# Fitting a minibinder to an Aeropyrum Mrr domain

A phenylalanine stands among the alanines and lysines of the target's first helix, offering a binder a broad, nonpolar ring. The target is a type IV restriction endonuclease Mrr domain-containing protein from Aeropyrum, possibly just one domain of it.

Target sequence: MATAREAFEAKKLAARYGVVGKVAAGYRMAGYEVEVVDGSPEATANFKAWRRGESLVVRVYMKSGRVPVSVVEELASASGGSKPVLVLYGSGPKLTSEVLEKARELGVSIRRFRS

Starting binder, 94 residues: NEELSEEEEKLLVEDIDDDWEEKLRFLFLGFIAAYKLGQKYGDKELAKRYFRKIFEKAGMKFEDYDYDFYVEYYKEAPEDFKDAEKEYEREFLQ

In silico complex, binder last:
């Protein structure tokens, strides 16, 4: 259940960081603390999200076409002890069986954000 | 190395719930309505009660000082309320 302060912060994230901020706002409204570390769509990781007993490093991927396996690998490497999460924005990014297998191997969660 | 079909992806990949955008739209519109109501009747407590009901309808937590926080927020960053103001004018000024 979101609070008034979370709604304020979510609004600011979405206004400041484009698509990355929009995804980050969703985590904020779900009760995560959020810190954007690199708002660039080309970054290997975009933001940290954490709450009670849970720490995430999130990459937002929005490029149309097949998701390269390297996106998953680089995110996993950048996550340290946190759980890596790959968020696909919209319908453009396409998953392959190879990417799913690599994500499972490296412990990367994959989610899709429908715009 | 085949691309997943839409059906396979729905089974294997979790969607992010995106109803938060509607919650924000409803909240910000509700604040403008609450603020205008309080001004109309010179009654801040009426505005607070209205804003609390907006939170309840949105499934969000309300604290007694949240209305005052949003009044200050509106004063400091009115641009964040621009869409809500336009929607309020369209809905309530016919």
């Amino acid at each position: 259940m979101a609070t008034a302060r979370e709604a304020f912060e979510a609004k600011k994230l979405a206004a400041r960081y484009g698509v990355v901020g929009k995804v980050a706002a969703g985590y904020r409204m779900a009760g995560y603390e959020v810190e954007v570390v690199d708002g660039s769509p080309e970054a290997t990781a975009n933001f940290k999200a954490w709450r009670r007993g849970e720490s995430l490093v999130v990459r937002v991927y929005m490029k149309s076409g097949r998701v390269p396996v390297s996106v998953v690998e680089e995110l996993a490497s950048a996550s340290g002890g946190s759980k890596p999460v790959l968020v696909l924005y919209g319908s453009g990014p396409k998953l392959t069986s190879e990417v799913l297998e690599k994500a499972r191997e490296l412990g990367v969660s994959i989610r899709r954000f429908r715009s | 190395n085949e691309e997943l079909s839409e059906e396979e992806e729905k089974l294997l990949v979790e969607d992010i719930d995106d109803d938060w955008e509607e919650k924000l739209r409803f909240l910000f519109l509700g604040f403008i309505a609450a603020y205008k109501l309080g001004q109309k009747y010179g009654d801040k407590e009426l505005a607070k009660r209205y804003f609390r009901k907006i939170f309840e309808k949105a499934g969000m937590k309300f604290e007694d000082y949240d209305y005052d926080f949003y009044v200050e927020y509106y004063k400091e960053a009115p641009e964040d309320f621009k869409d809500a103001e336009k929607e309020y004018e369209r809905e309530f000024l016919q």

All structures and effects on binding described here come from computer prediction, not experiment.

That ring is target Phe8, which the binder's Phe69, Tyr70 and Tyr73 meet at the outset. Elsewhere, binder residues 13 to 16 run along a target strand bearing Arg111 and Arg112, and the binder's N-terminus follows target residues 94 to 100. Each mutant is made from, and compared with, the working design, meaning the best so far. Residues belong to the binder unless marked as the target's.

## 1. Positions 61 and 73

With Lys61 to Glu and Tyr73 to Gln, predicted affinity falls sharply. Glu61 still touches target Met1 but loses target Thr3 and the backbone hydrogen bond to target Ala2. Gln73 keeps target Phe8 but not Lys12. Either loss could loosen the hold on this end of the target.

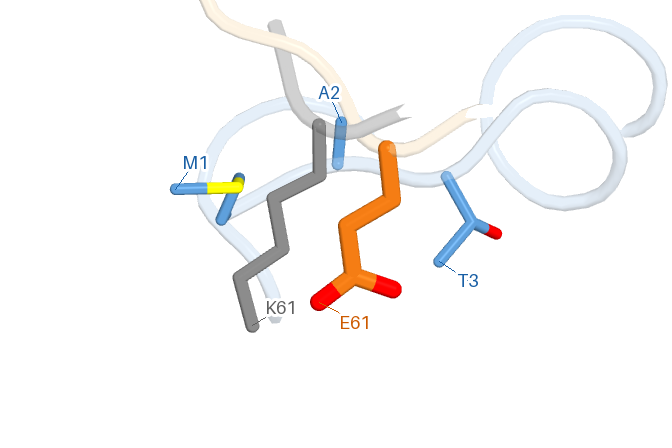
Lys61 to Glu beside target Met1, Ala2 and Thr3, with the old side chain gray, the new one orange and target residues blue. The close-ups each come from a single predicted structure, whose polar contacts are dashed; the description keeps to bonds found in a majority of the models.

## 2. Positions 3, 14, 61 and 69

Glu3 to Asp, Glu14 to Val, Lys61 to Met and Phe69 to Leu give a mutant that badly underperforms in silico. Asp3 keeps the salt bridge to target Arg66, but uncharged Val14 cannot form one with target Arg111. Met61 loses the backbone bond, and Leu69 falls short of target Arg5 and Phe8.

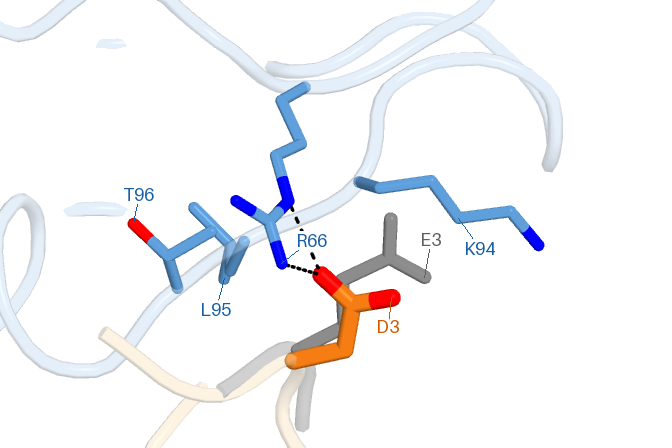
Glu3 to Asp near target Arg66 and Lys94.

## 3. Positions 55 and 73

Phe55 to Ile with Tyr73 to Phe is predicted to bind more weakly. Ile55 still covers target Ala4. Phe73, lacking the hydroxyl, keeps target Phe8 but loses Lys12, and Phe69 slips off the target's ring.

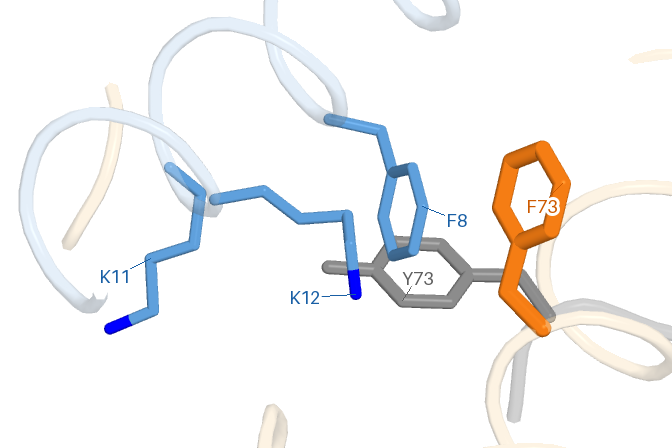
Tyr73 to Phe by target Phe8, Lys11 and Lys12.

## 4. Positions 3, 13, 14 and 73

After Glu3 to Asp, Val13 to Thr, Glu14 to Met and Tyr73 to Trp, predicted affinity plunges. No reliable binding arrangement emerges, so new contacts cannot be read. Val13 had packed against target Ile110 and Arg111, while Glu14 paired with that arginine's charge.

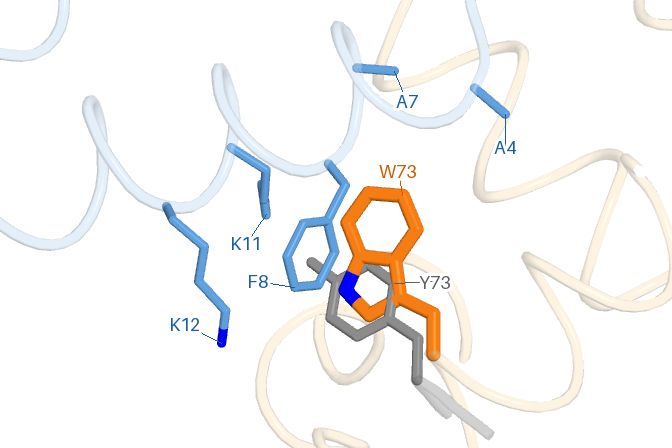
Tyr73 to Trp near target Phe8 and Lys12.

## 5. Positions 3, 9, 15 and 27

Glu3 to Asp, Glu9 to Leu, Asp15 to Gly and Leu27 to Ser lower predicted affinity greatly. The binder's placement becomes uncertain. One plausible cause is removing the acids that paired with target Arg112 and Arg114, from positions 9 and 15 respectively.

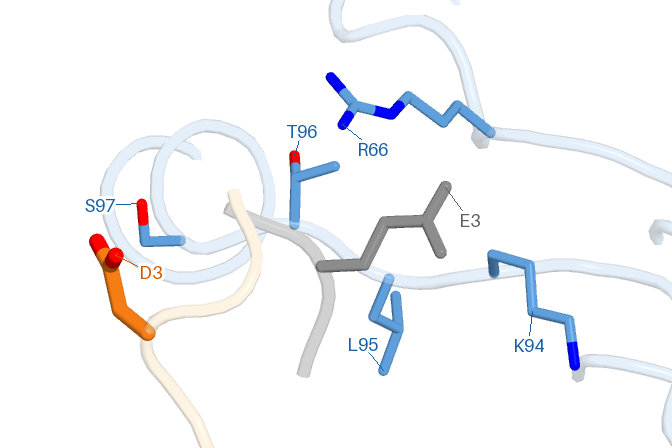
Glu3 to Asp, overlaid on the earlier design's pose, near target Arg66 and Lys94.

## 6. Positions 9, 15, 18 and 69

The mutant with Glu9 to Leu, Asp15 to Met, Asp18 to Pro and Phe69 to Tyr is predicted to bind far more weakly. It too lacks a dependable pose. The same acids are gone, and proline may also constrain the loop near target Arg114.

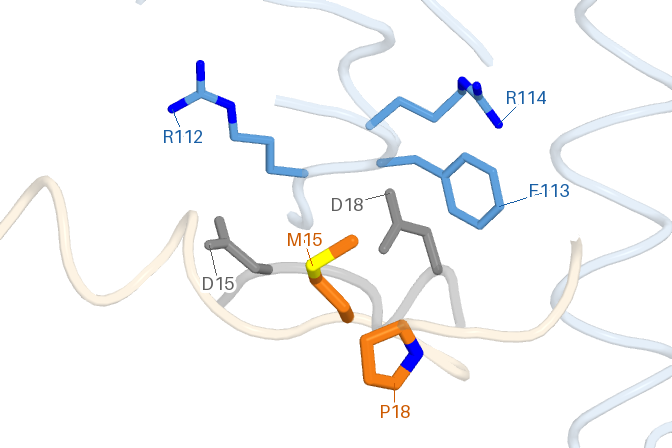
Asp15 to Met and Asp18 to Pro by target Arg112, Phe113 and Arg114.

## 7. Positions 2, 18, 59 and 80

With Glu2 to Lys, Asp18 to Ser, Gly59 to Asp and Asp80 to Ile, predicted affinity rises. Ile80 trades a salt bridge with target Lys12 for packing across target Phe8, Lys11 and Lys12. Lysine's long hydrocarbon stem makes it a reasonable partner for a nonpolar side chain. Phe28 and Phe81 join in around target Phe8 as Phe69 leaves it.

Ser18 settles against target Phe113, Lys2 keeps the backbone bond to target Ser97, and Asp59 only grazes the target. Better burial of the target's ring is a plausible explanation, though no edit is tested alone. This mutant becomes the working design.

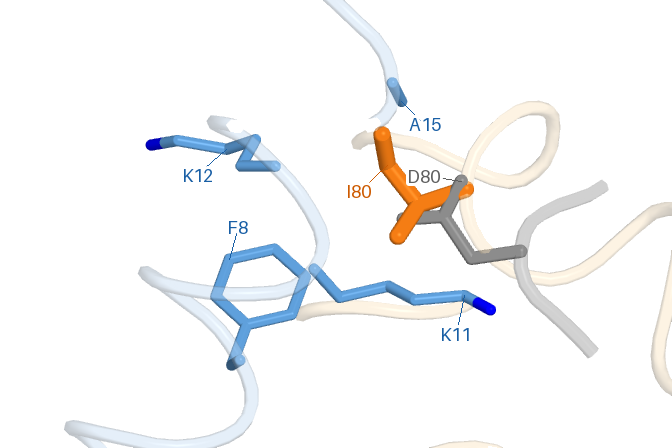
Asp80 to Ile facing target Phe8, Lys11, Lys12 and Ala15.

## 8. Positions 12 and 20

Leu12 to Val with Trp20 to Thr outperforms the working design in silico. Val12 rests on target Leu100, which leucine only brushed. Thr20 gives up target Lys22 and Phe113 but keeps Ala25, Gly26 and Met29, while Leu24 gains target Lys11. Smaller side chains may let the binder seat more closely, though the contacts do not settle it. Both edits enter the working design.

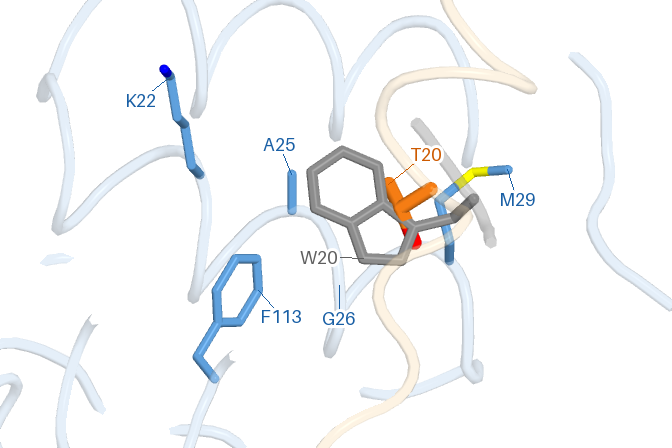
Trp20 to Thr among target Lys22, Ala25, Gly26, Met29 and Phe113.

## 9. Positions 9, 14, 28 and 70

Glu9 to Gln, Glu14 to Ala, Phe28 to Gln and Tyr70 to Lys send predicted affinity steeply down. The complex cannot be modelled with confidence. The edits remove both acidic partners of the target's strand arginines and aromatic cover from target Phe8.

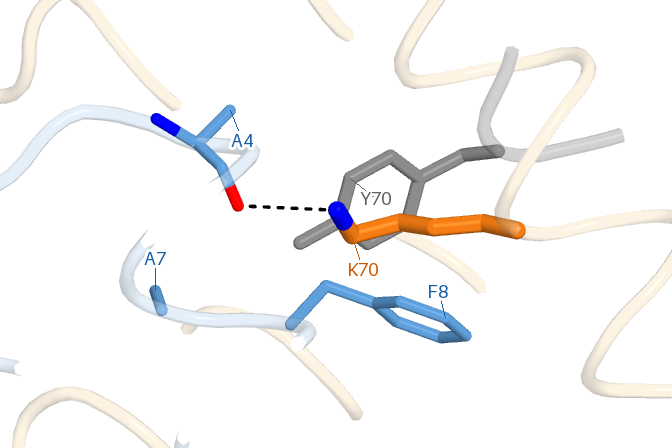
Tyr70 to Lys beside target Ala4, Ala7 and Phe8.

## 10. Positions 4, 15, 80 and 81

Leu4 to Gln, Asp15 to Glu, Ile80 to Asn and Phe81 to Tyr together underperform by a wide margin in silico. Again the pose is unresolved. Polar groups replace nonpolar surface that faced target Leu100 and Phe8, which may make burial costlier.

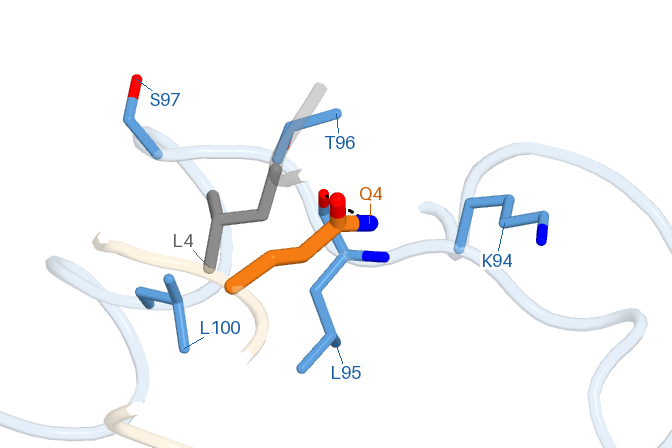
Leu4 to Gln by target Leu95, Thr96 and Leu100.

## 11. Positions 10, 21, 55 and 61

Predicted affinity drops heavily with Lys10 to Tyr, Glu21 to Trp, Phe55 to Leu and Lys61 to Gly. Tyr10 finds no lasting partner, and Leu55 keeps target Ala4. Gly61 retains the backbone bond but loses packing on target Met1 and Thr3. Trp21 reaches target Ala14 and Lys22, yet its neighbors Thr20 and Leu24 lose contacts, suggesting crowding.

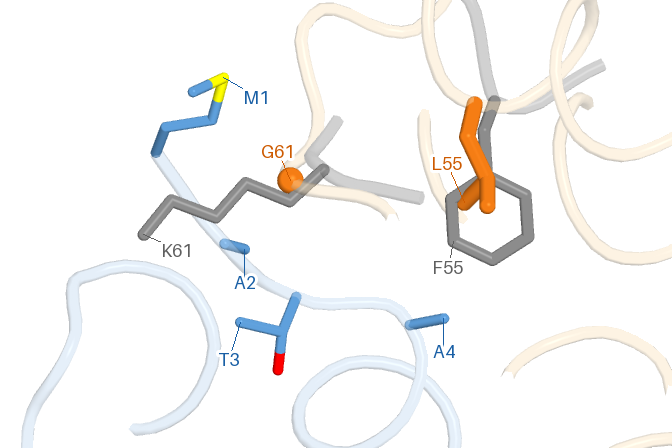
Lys61 to Gly and Phe55 to Leu along target Met1 to Ala4.

## 12. Positions 66 and 73

Asp66 to Ile plus Tyr73 to Phe is predicted to bind much more weakly. The new residues keep their partners, target Ala4 and Phe8 respectively. However, Tyr70 loses its hydrogen bond to the backbone of target Phe8, and Phe81 leaves the ring. The cost may be indirect, through a shift in this cluster.

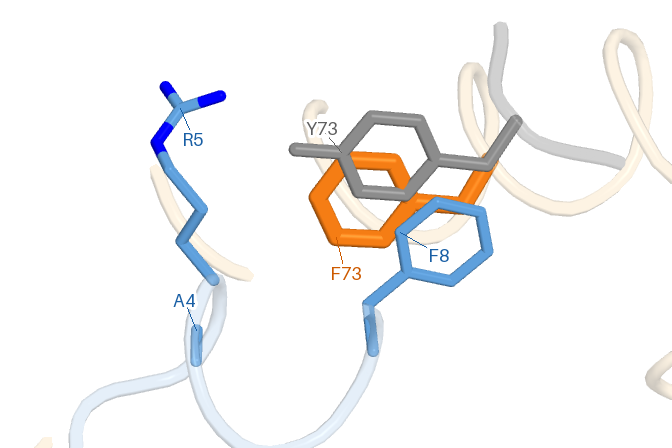
Tyr73 to Phe near target Ala4, Arg5 and Phe8.

## 13. Positions 9 and 21

Combining Glu9 to Leu with Glu21 to Phe lowers predicted affinity. Leu9 preserves packing on target Leu95 and Arg112 but not the salt bridge, although Glu6 and Asp15 now pair with that arginine. Phe21 touches target Ala14, Lys22, Ala25 and Phe113, while Thr20 and Leu24 again lose contacts. New contacts do not guarantee a net gain.

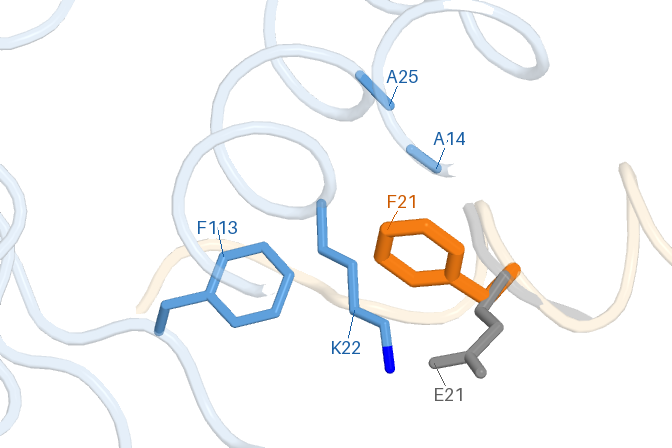
Glu21 to Phe among target Ala14, Lys22, Ala25 and Phe113.

## 14. Positions 16 and 81

With Ile16 to Glu and Phe81 to Met, the mutant severely underperforms in silico. Glu16 gains a salt bridge to target Arg111 and a backbone bond to target Arg114, but abandons target Val87 and Phe113. Met81 only skims target Phe8. The polar gains apparently cannot repay the lost nonpolar packing.

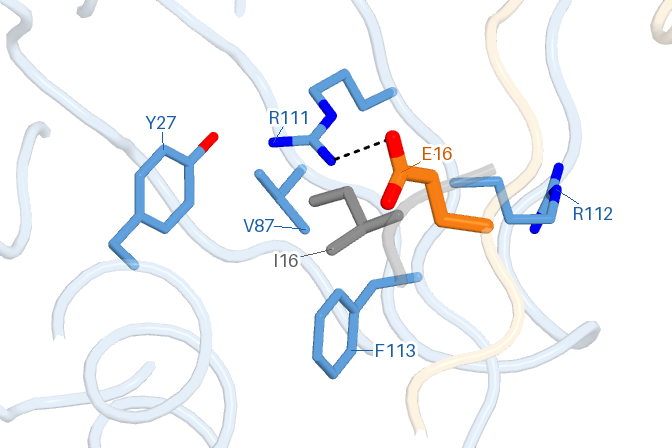
Ile16 to Glu by target Val87, Arg111 and Phe113.

## 15. Positions 3, 16, 24 and 28

Glu3 to Tyr, Ile16 to Leu, Leu24 to Met and Phe28 to Trp bring a large fall in predicted affinity. No trustworthy pose remains to explain it. Tyrosine cannot supply the salt bridge to target Arg66, and the other edits, though chemically mild, reshape well-packed side chains.

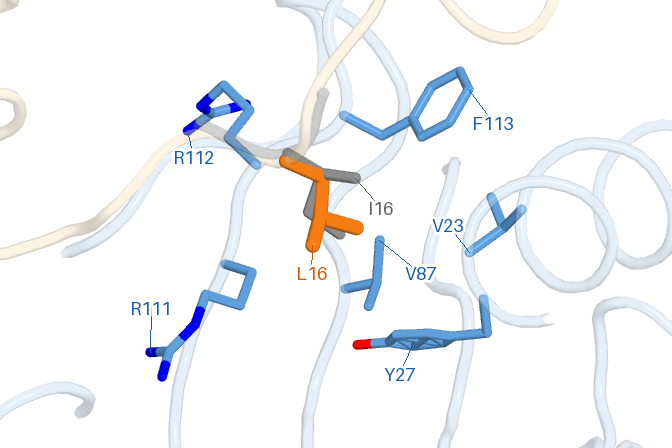
Ile16 to Leu near target Tyr27, Val87 and Phe113.

## 16. Positions 1, 4, 21 and 70

A mutant carrying Asn1 to Phe, Leu4 to Val, Glu21 to Tyr and Tyr70 to Phe is predicted to bind far more weakly. Val4 keeps leucine's contacts, but Phe1 loses the hydrogen bonds to target Thr96 and Glu98. Without a hydroxyl, Phe70 cannot bond to the backbone of target Ala4 and Phe8. Tyr21 packs against target Lys22, and Thr20 and Leu24 once more lose contacts.

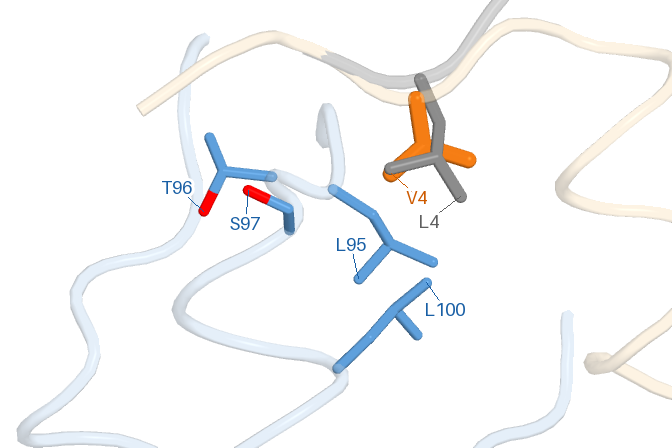
Leu4 to Val beside target Leu95, Thr96 and Leu100.

## 17. Positions 47, 63, 70 and 73

Predicted affinity falls a long way after Ala47 to Gly, Glu63 to Gly, Tyr70 to Trp and Tyr73 to Gln. Trp70 bonds to the backbone of target Ala4 but no longer Phe8, and Ile80 loses target Lys11. The glycines sit away from the interface, though they might loosen the binder's own fold.

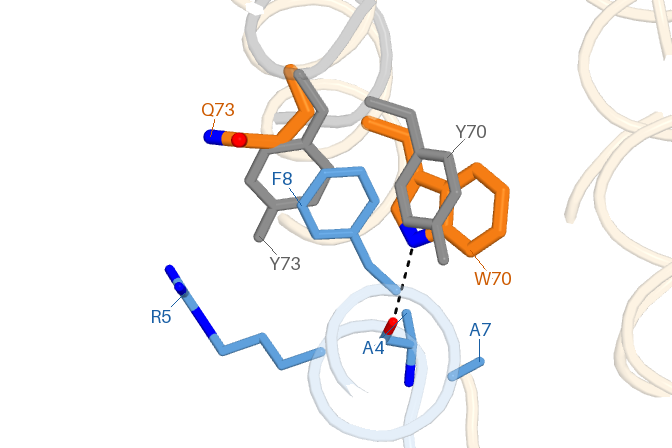
Tyr70 to Trp and Tyr73 to Gln near target Ala4 and Phe8.

## 18. Positions 9, 66, 73 and 77

Glu9 to Lys, Asp66 to Ser, Tyr73 to Phe and Ala77 to Gly underperform markedly in silico. Lys9 loses target Leu95 and Arg112, plausibly because like charges repel. Phe73 stays on target Phe8, but Ser66 hardly reaches target Ala4 and Gly77 makes no stable contact.

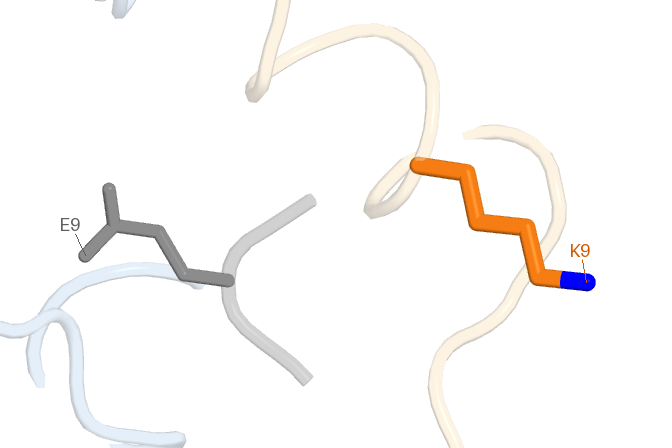
Glu9 to Lys, with the old binder overlaid on the new pose and no target residue near enough to draw.

## 19. Positions 17 and 80

Asp17 to Arg with Ile80 to Gln is predicted to bind more weakly. Arg17 only brushes target Arg114 and Ser115, bringing positive charge to a basic patch. Gln80 keeps target Phe8 and Lys12 but loses Lys11, and Phe81 leaves the ring. A new backbone bond from Ser18 to target Arg114 seems insufficient compensation.

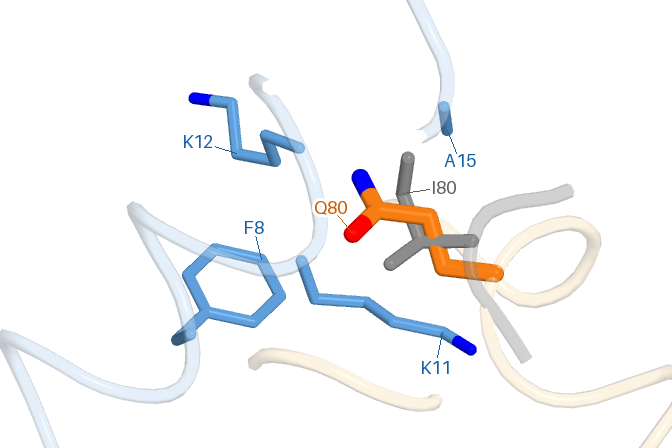
Ile80 to Gln facing target Phe8, Lys11 and Lys12.

## What the target asks of a binder

The best design is mutant 8, carrying Glu2 to Lys, Leu12 to Val, Asp18 to Ser, Trp20 to Thr, Gly59 to Asp and Asp80 to Ile. It is predicted to bind far more tightly than the starting binder, with a confidently modelled interface.

Final sequence: NKELSEEEEKLVVEDIDSDTEEKLRFLFLGFIAAYKLGQKYGDKELAKRYFRKIFEKADMKFEDYDYDFYVEYYKEAPEIFKDAEKEYEREFLQ

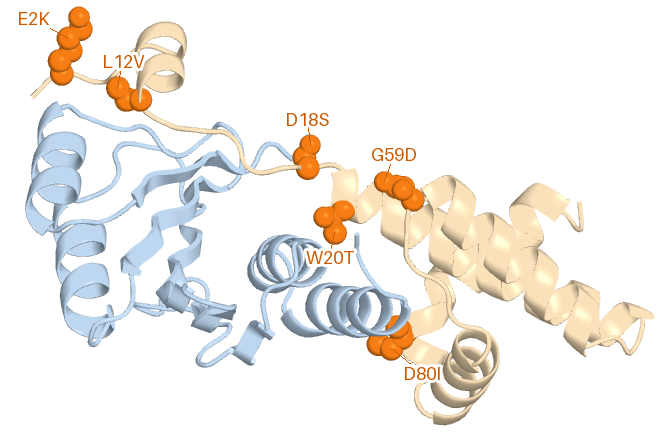
The final complex, with the target pale blue, the binder pale orange and side chains changed from the start as orange spheres.

Every mutant combines edits, so preferences at single positions are inferences. The predictions favor nonpolar and aromatic cover around target Phe8 from Phe28, Tyr70, Tyr73, Ile80 and Phe81, with Tyr70 also hydrogen bonding to the target's backbone. They favor acids at positions 3, 9, 14 and 15, facing target Arg66, Arg112, Arg111 and Arg114 respectively.

Nonpolar Ile16 suits target Val87 and Phe113, Leu24 lies against the target's first helix, and Leu4 and Val12 cover target Leu100. A compact threonine serves at position 20, while Asn1 and Lys61 hold the edges through hydrogen bonds and packing.

The predictions argue against removing those acids, putting polar residues at 16 or 80, crowding position 21 with an aromatic ring, or replacing either tyrosine beside target Phe8, even with phenylalanine.